Engineer: The target is a DUF2922 domain-containing protein from Bacillaceae, with this sequence: MGSKVKTLELSFVTELNKTATISIEQPKEPIDVERVKAAMDTIIQQGALTSKSGKLVAKKDVRLIERTVNDYSL

The starting design is an 80-residue minibinder: SEDVAMIWNVNGRYYELDIDTKGRFTLTISDGKLDFKKKINGLKDASKLLDAVDKYVLPKDKPVKDPIHSLFDTLLELHQ

Predicted structure:
């Protein structure tokens, strides 16, 4: 009984040129890159989120991270 | 990478939503009498809590889409 956990990592550039990340568990697949870009642009345009290094000012990257856990009895 | 937060005030109440880099949410609500803080694992559960808070603490209709609901609508479009 292995399990797979997928996480979509949205990374942004902050006002002080640092990286801030929002992670979304169990993202829809296949990843629609244009929809992800639009969502990230909306997040930036709303301007409601901040990090300790300021507001989010640009998209940096998007990553789909898969974690697989296989448990073995001893 | 850095966490993000949103802070807003409605009707004399302070609200804070923190989102850590692992996608965990913390909702803080304070008005000087009531202090409420809840950690929520997962986007759907955080959305449900936000809806419940709106219904309980904002008994009148919510006429305008605010940044909090816009954020959750946006994230939920990417979530299964």
């Amino acid at each position: 009984m292995g399990s797979k956990v997928k996480t979509l990592e949205l990374s942004f550039v902050t006002e002080l040129n640092k990286t801030a990340t929002i992670s979304i568990e169990q993202p829809k697949e296949p990843i629609d890159v244009e929809r992800v870009k639009a969502a990230m642009d909306t997040i930036i345009q709303q301007g409601a989120l901040t990090s300790k290094s300021g507001k989010l000012v640009a998209k940096k990257d998007v990553r789909l991270i898969e974690r697989t856990v296989n448990d073995y009895s001893l | 990478s850095e966490d993000v937060a949103m802070i807003w005030n409605v009707n004399g109440r302070y609200y804070e939503l923190d989102i850590d880099t692992k996608g965990r949410f913390t909702l803080t609500i304070s008005d000087g009498k009531l202090d409420f803080k809840k950690k929520i694992n997962g986007l759907k559960d955080a959305s449900k809590l936000l809806d419940a808070v709106d219904k309980y603490v904002l008994p009148k209709d919510k006429p305008v889409k605010d940044p909090i609901h816009s954020l959750f609508d946006t994230l939920l479009e990417l979530h299964q």

Where does it sit?

Analyst: Along the target strand around T19 to E25, the helix from R35 to Q46, and the loops around K28 and A48 to L56. The structures and every change in binding are computed predictions, unconfirmed by measurement. Each candidate makes one binder substitution in the baseline, the best design so far, and only improvements are kept.

Engineer: Does the E2F candidate bind the target less well than the baseline?

Analyst: Yes, it is predicted to bind less well. Binder E2, in a loop, hydrogen-bonds to target S51 and S53. Phenylalanine keeps the backbone pairing with target T19 and T21, but its ring cannot make the serine bonds, which probably explains the loss.

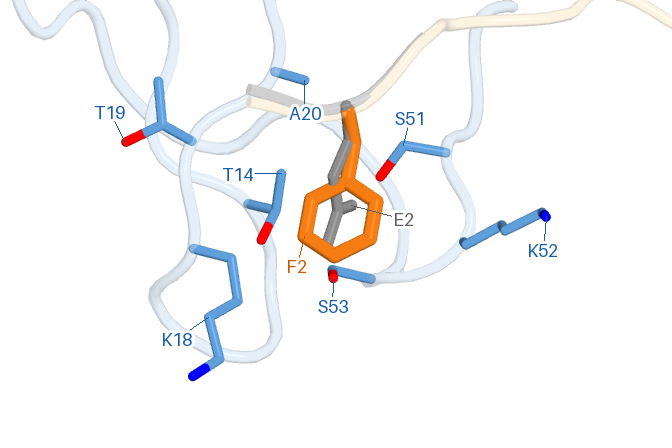
E2F, with the old side chain gray, the new one orange, and target residues including A20, S51 and S53 blue. The close-ups each come from a single predicted structure, whose polar contacts are dashed; the text goes by what most predictions agree on, which may be fewer bonds.

Engineer: Your verdict on Q80A: a help, a hindrance, or neither?

Analyst: Neither, really, in the predictions. The binder's last residue bonds to target Q26 backbone to backbone, which alanine does too, while also touching target K28.

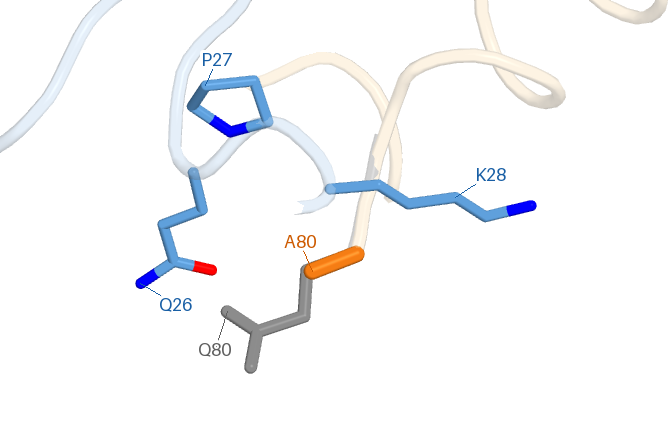
Q80A beside target Q26, P27 and K28.

Engineer: Is L78Y harmful or helpful to the complex?

Analyst: Harmful, as modelled. L78, on binder helix 2, nestles against target I24, R35, V36 and A39. Tyrosine adds a hydrogen bond to the target R35 backbone but loses I24, suggesting that the larger ring fits this pocket poorly.

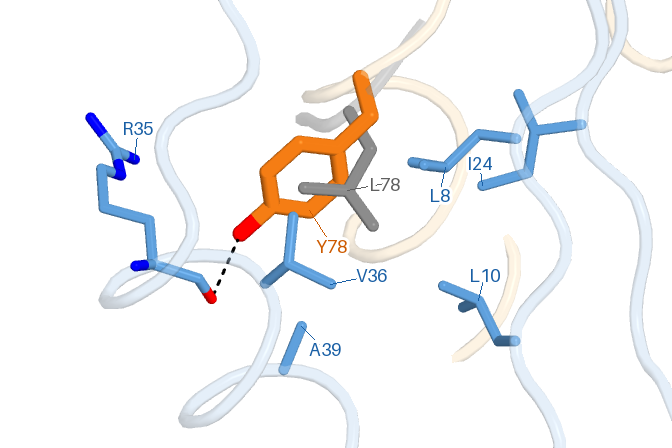
L78Y among target I24, R35, V36 and A39.

Engineer: Does S70Y bind less well than the baseline?

Analyst: No, about as well, by prediction. Binder S70, on helix 2, only grazes target Q46. Tyrosine lies against target T42 and Q46, but the added contact brings no evident benefit.

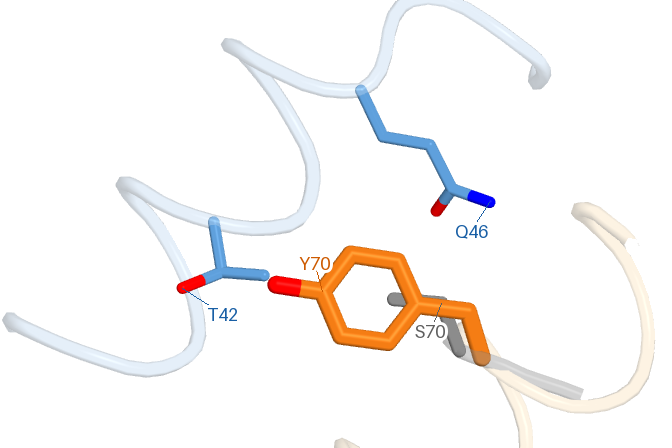
S70Y near target T42 and Q46.

Engineer: Would you call S1R a help, a hindrance, or neither?

Analyst: Neither, as computed. Binder S1 hydrogen-bonds to target T21. Arginine instead rests on target T19 and T21 and forms a salt bridge with E9, but approaches target R63. Attraction and repulsion may cancel.

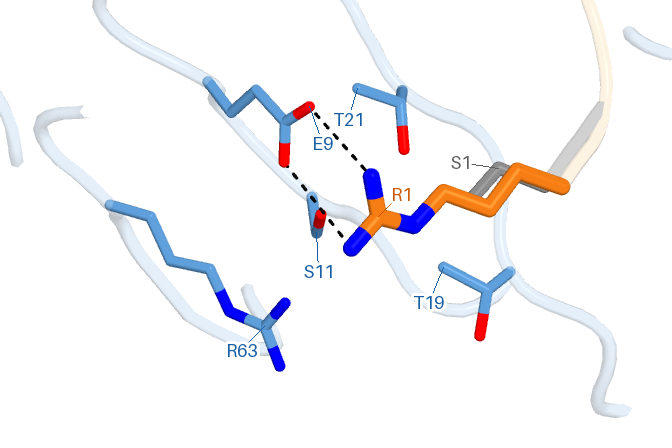
S1R with target E9, T19, T21 and R63.

Engineer: Is L43I harmful or helpful?

Analyst: Neither; it is predicted to be roughly neutral. This binder loop leucine skims target I24 and E25, and with isoleucine the backbone hydrogen-bonds to E25. A similar side chain seems acceptable at this margin.

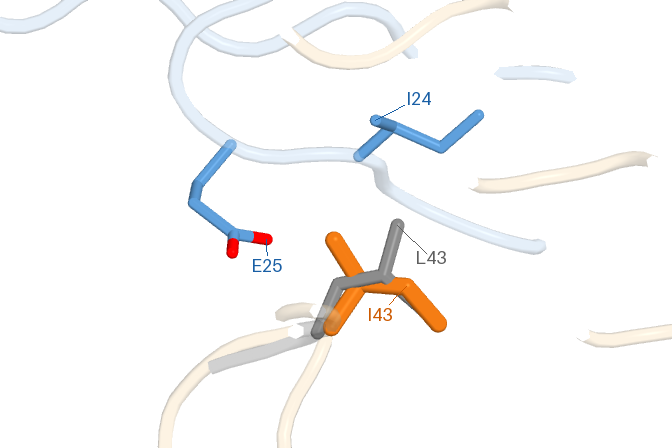
L43I beside target I24 and E25.

Engineer: Does the L75E candidate bind less well?

Analyst: Yes, far less well, according to the predictions. L75, on binder helix 2, presses against target I24. The variant cannot be placed reliably, so its contacts are unknown, but burying a charge against a hydrophobic surface is a likely cost.

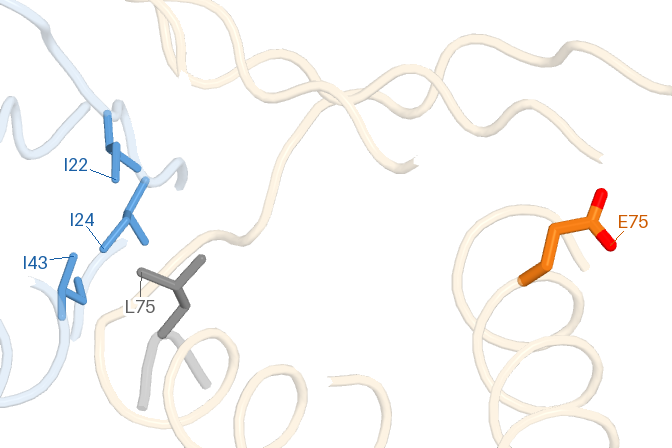
L75E laid onto the earlier design's pose, with target I22, I24 and I43.

Engineer: What about P67E: help, hindrance, or neither?

Analyst: A predicted help, and it enters the baseline. Binder P67, in helix 2, scarcely reaches target Q46 and A48, whereas glutamate settles against A48. That contact may contribute, as may relief from proline's backbone constraints.

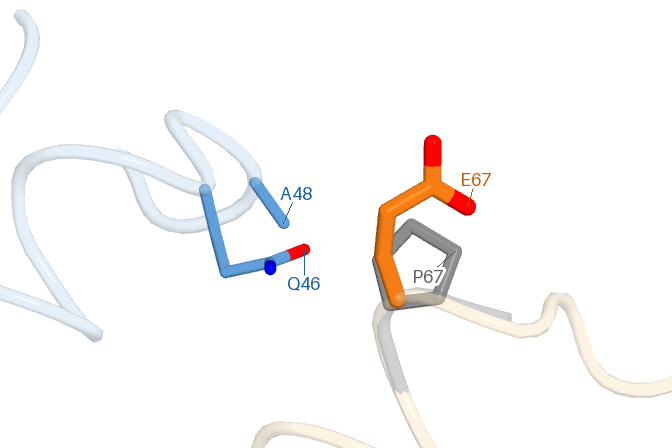
P67E near target Q46 and A48.

Engineer: Does H79S harm or help the complex?

Analyst: Neither; computed binding is about the same. Binder H79, in the terminal loop, hydrogen-bonds to the backbone of target E25. Serine makes only glancing contact, so that bond appears dispensable.

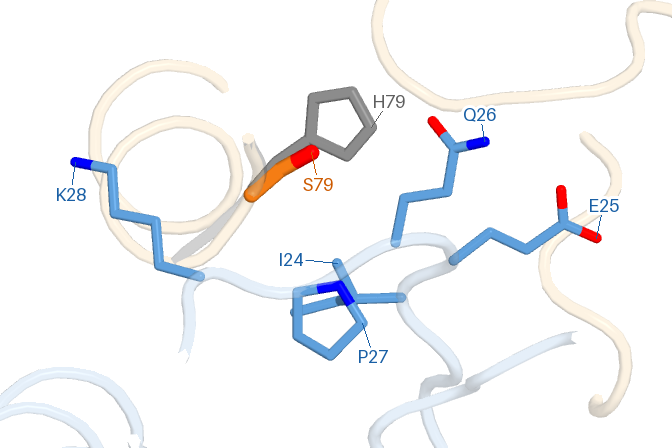
H79S alongside target I24 through K28.

Engineer: Does L71D bind less well than the baseline?

Analyst: Yes, predicted binding is far weaker. L71, on binder helix 2, lies against target I43 and L49. Aspartate touches target I43 and Q46 but loses L49. Binder L75 gains contacts, though apparently these cannot offset placing a carboxylate in a hydrophobic patch.

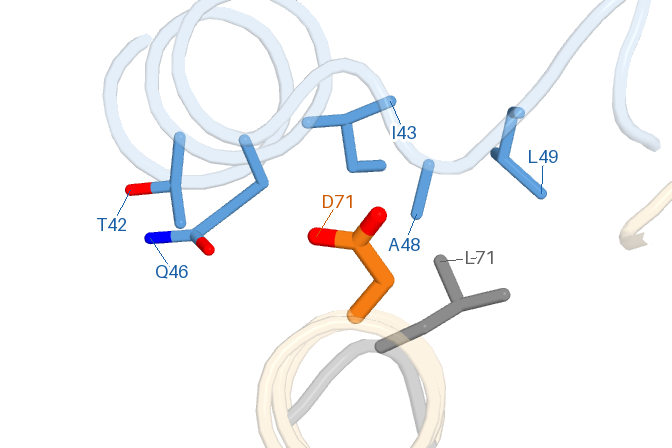
L71D among target I43, Q46 and L49.

Engineer: Could you give me your verdict on E2R?

Analyst: A major hindrance, as modelled. Arginine retains contact with target A20 but loses the glutamate's bonds to target S51 and S53 and its backbone pairing with T19 and T21. Binder S1 and V4 lose contacts too. Phenylalanine preserves that pairing, which may be why it costs less.

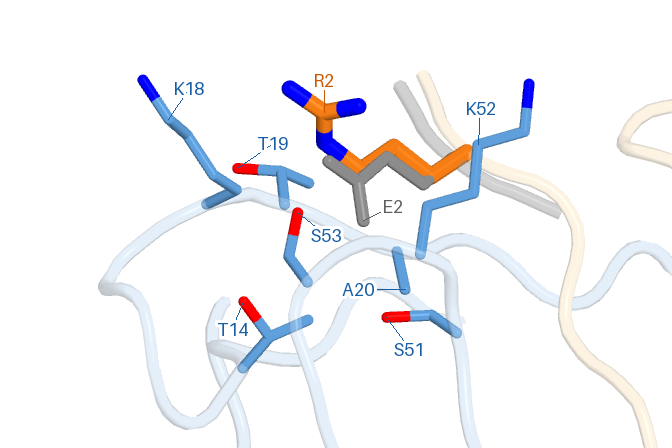
E2R with target T19, A20, S51 and S53.

Engineer: Is V4I harmful or helpful?

Analyst: Very harmful, in the predictions. V4, on binder strand 1, fits against target I22, L49 and L56. Isoleucine keeps these and adds target A20, but binder E2 loses its backbone bond to target T21. Even one extra carbon may be enough to push the neighbouring backbones apart.

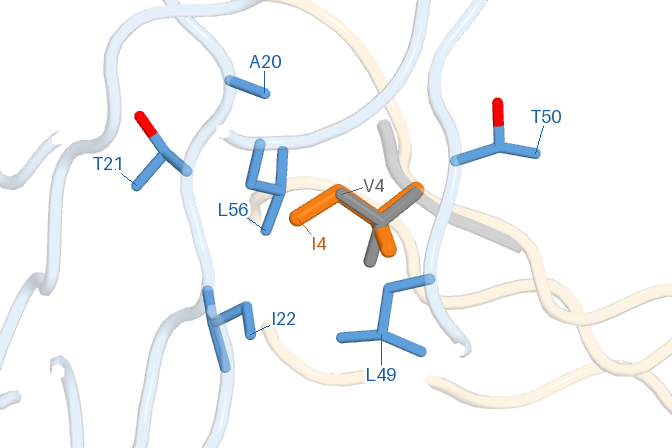
V4I among target A20, I22, L49 and L56.

Engineer: Does the L75N candidate bind less well?

Analyst: Yes, it is expected to. Asparagine trades the leucine's contact with target I24 for target I43. New salt bridges, from binder K44 to target E25 and binder E77 to target R35, do not compensate. Together with L75E, this suggests that the position favors a hydrophobic side chain and tolerates neutral polarity better than negative charge.

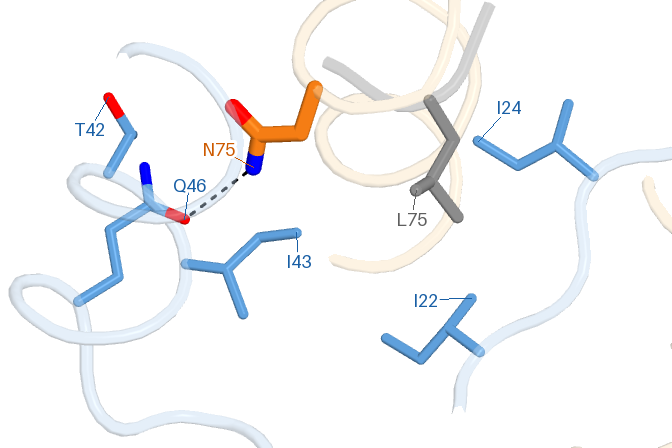
L75N with target I22, I24 and I43.

Engineer: Is M6Y a help, a hindrance, or neither?

Analyst: Neither, really, as computed. M6, on binder strand 1, touches target A48 and L49. Tyrosine keeps only A48, while binder L75 picks up target I22. The position seems to allow some latitude.

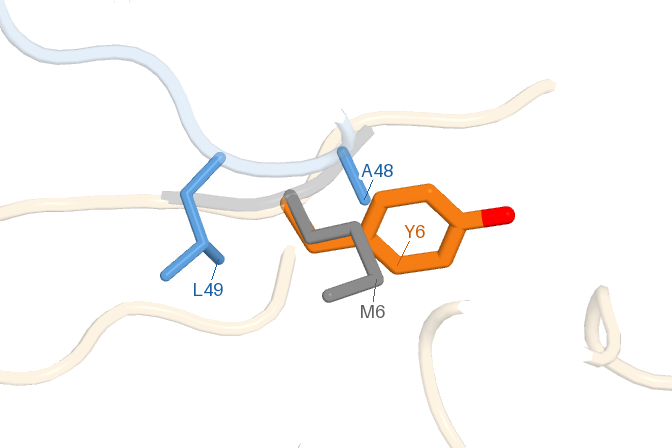
M6Y beside target A48 and L49.

Engineer: Is S70P harmful or helpful to the complex?

Analyst: Very harmful, by prediction. Both residues merely brush target Q46, but binder L75 loses its contact with target I24. Since tyrosine is tolerated here, the likely cause is proline's backbone, which cannot donate a helical hydrogen bond and may distort helix 2.

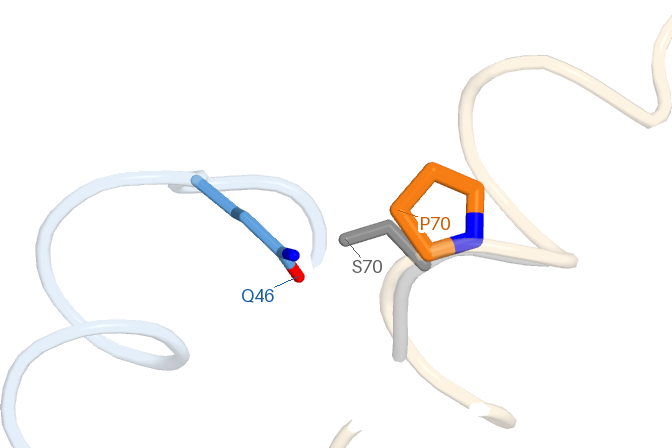
S70P near target Q46.

Engineer: Does L76W bind less well than the baseline?

Analyst: No, it is predicted to bind far better, and becomes the baseline. At this helix 2 position, leucine and tryptophan alike hardly reach target K28. Elsewhere, binder V4 gains target T50 and binder L43 gains target I24, while binder Q80 loses target P27 and K28. These shifts do not clearly explain so large a gain; an indirect effect through the binder's own packing is possible.

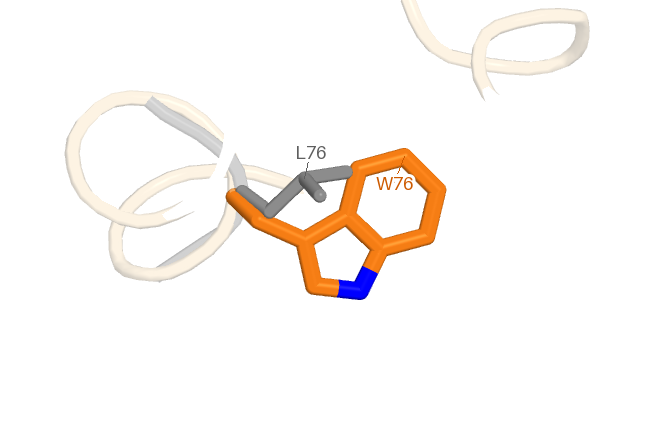
L76W, with no target residue close enough to be drawn.

Engineer: Which design is best overall?

Analyst: P67E+L76W, with a confidently modelled interface and far better predicted binding than the start. Its sequence is: SEDVAMIWNVNGRYYELDIDTKGRFTLTISDGKLDFKKKINGLKDASKLLDAVDKYVLPKDKPVKDEIHSLFDTLWELHQ

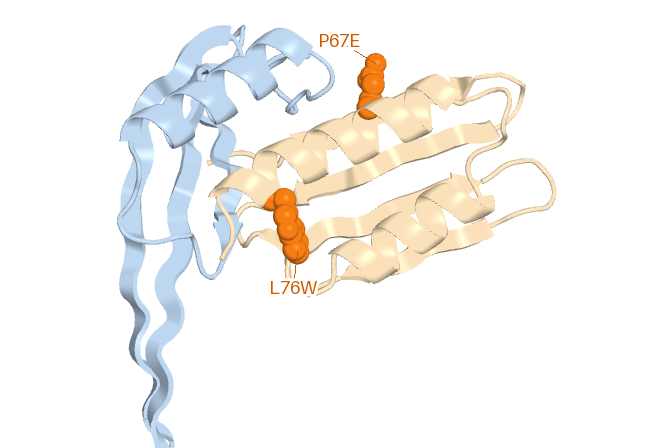
The whole final complex, with the target pale blue, the binder pale orange, and the P67E+L76W side chains as orange spheres.

Engineer: So what does this target want from a binder?

Analyst: The predictions favor a hydrophobic centre edged with hydrogen bonds. Binder leucines 71, 75 and 78, alongside T74, cover target I22, I24, V36, A39, I43 and L49. A compact valine suits binder position 4, and glutamate at 2 bonds to target S51 and S53 while its backbone pairs with the target strand. Glutamate at 67 and tryptophan at 76 are favored despite little direct contact, and binder positions 1, 6, 43, 70, 79 and 80 each tolerate a change without benefit.

The predictions argue against polar or acidic replacements at 75, aspartate at 71, extra bulk at 4 or 78, phenylalanine or arginine at 2, and proline within helix 2.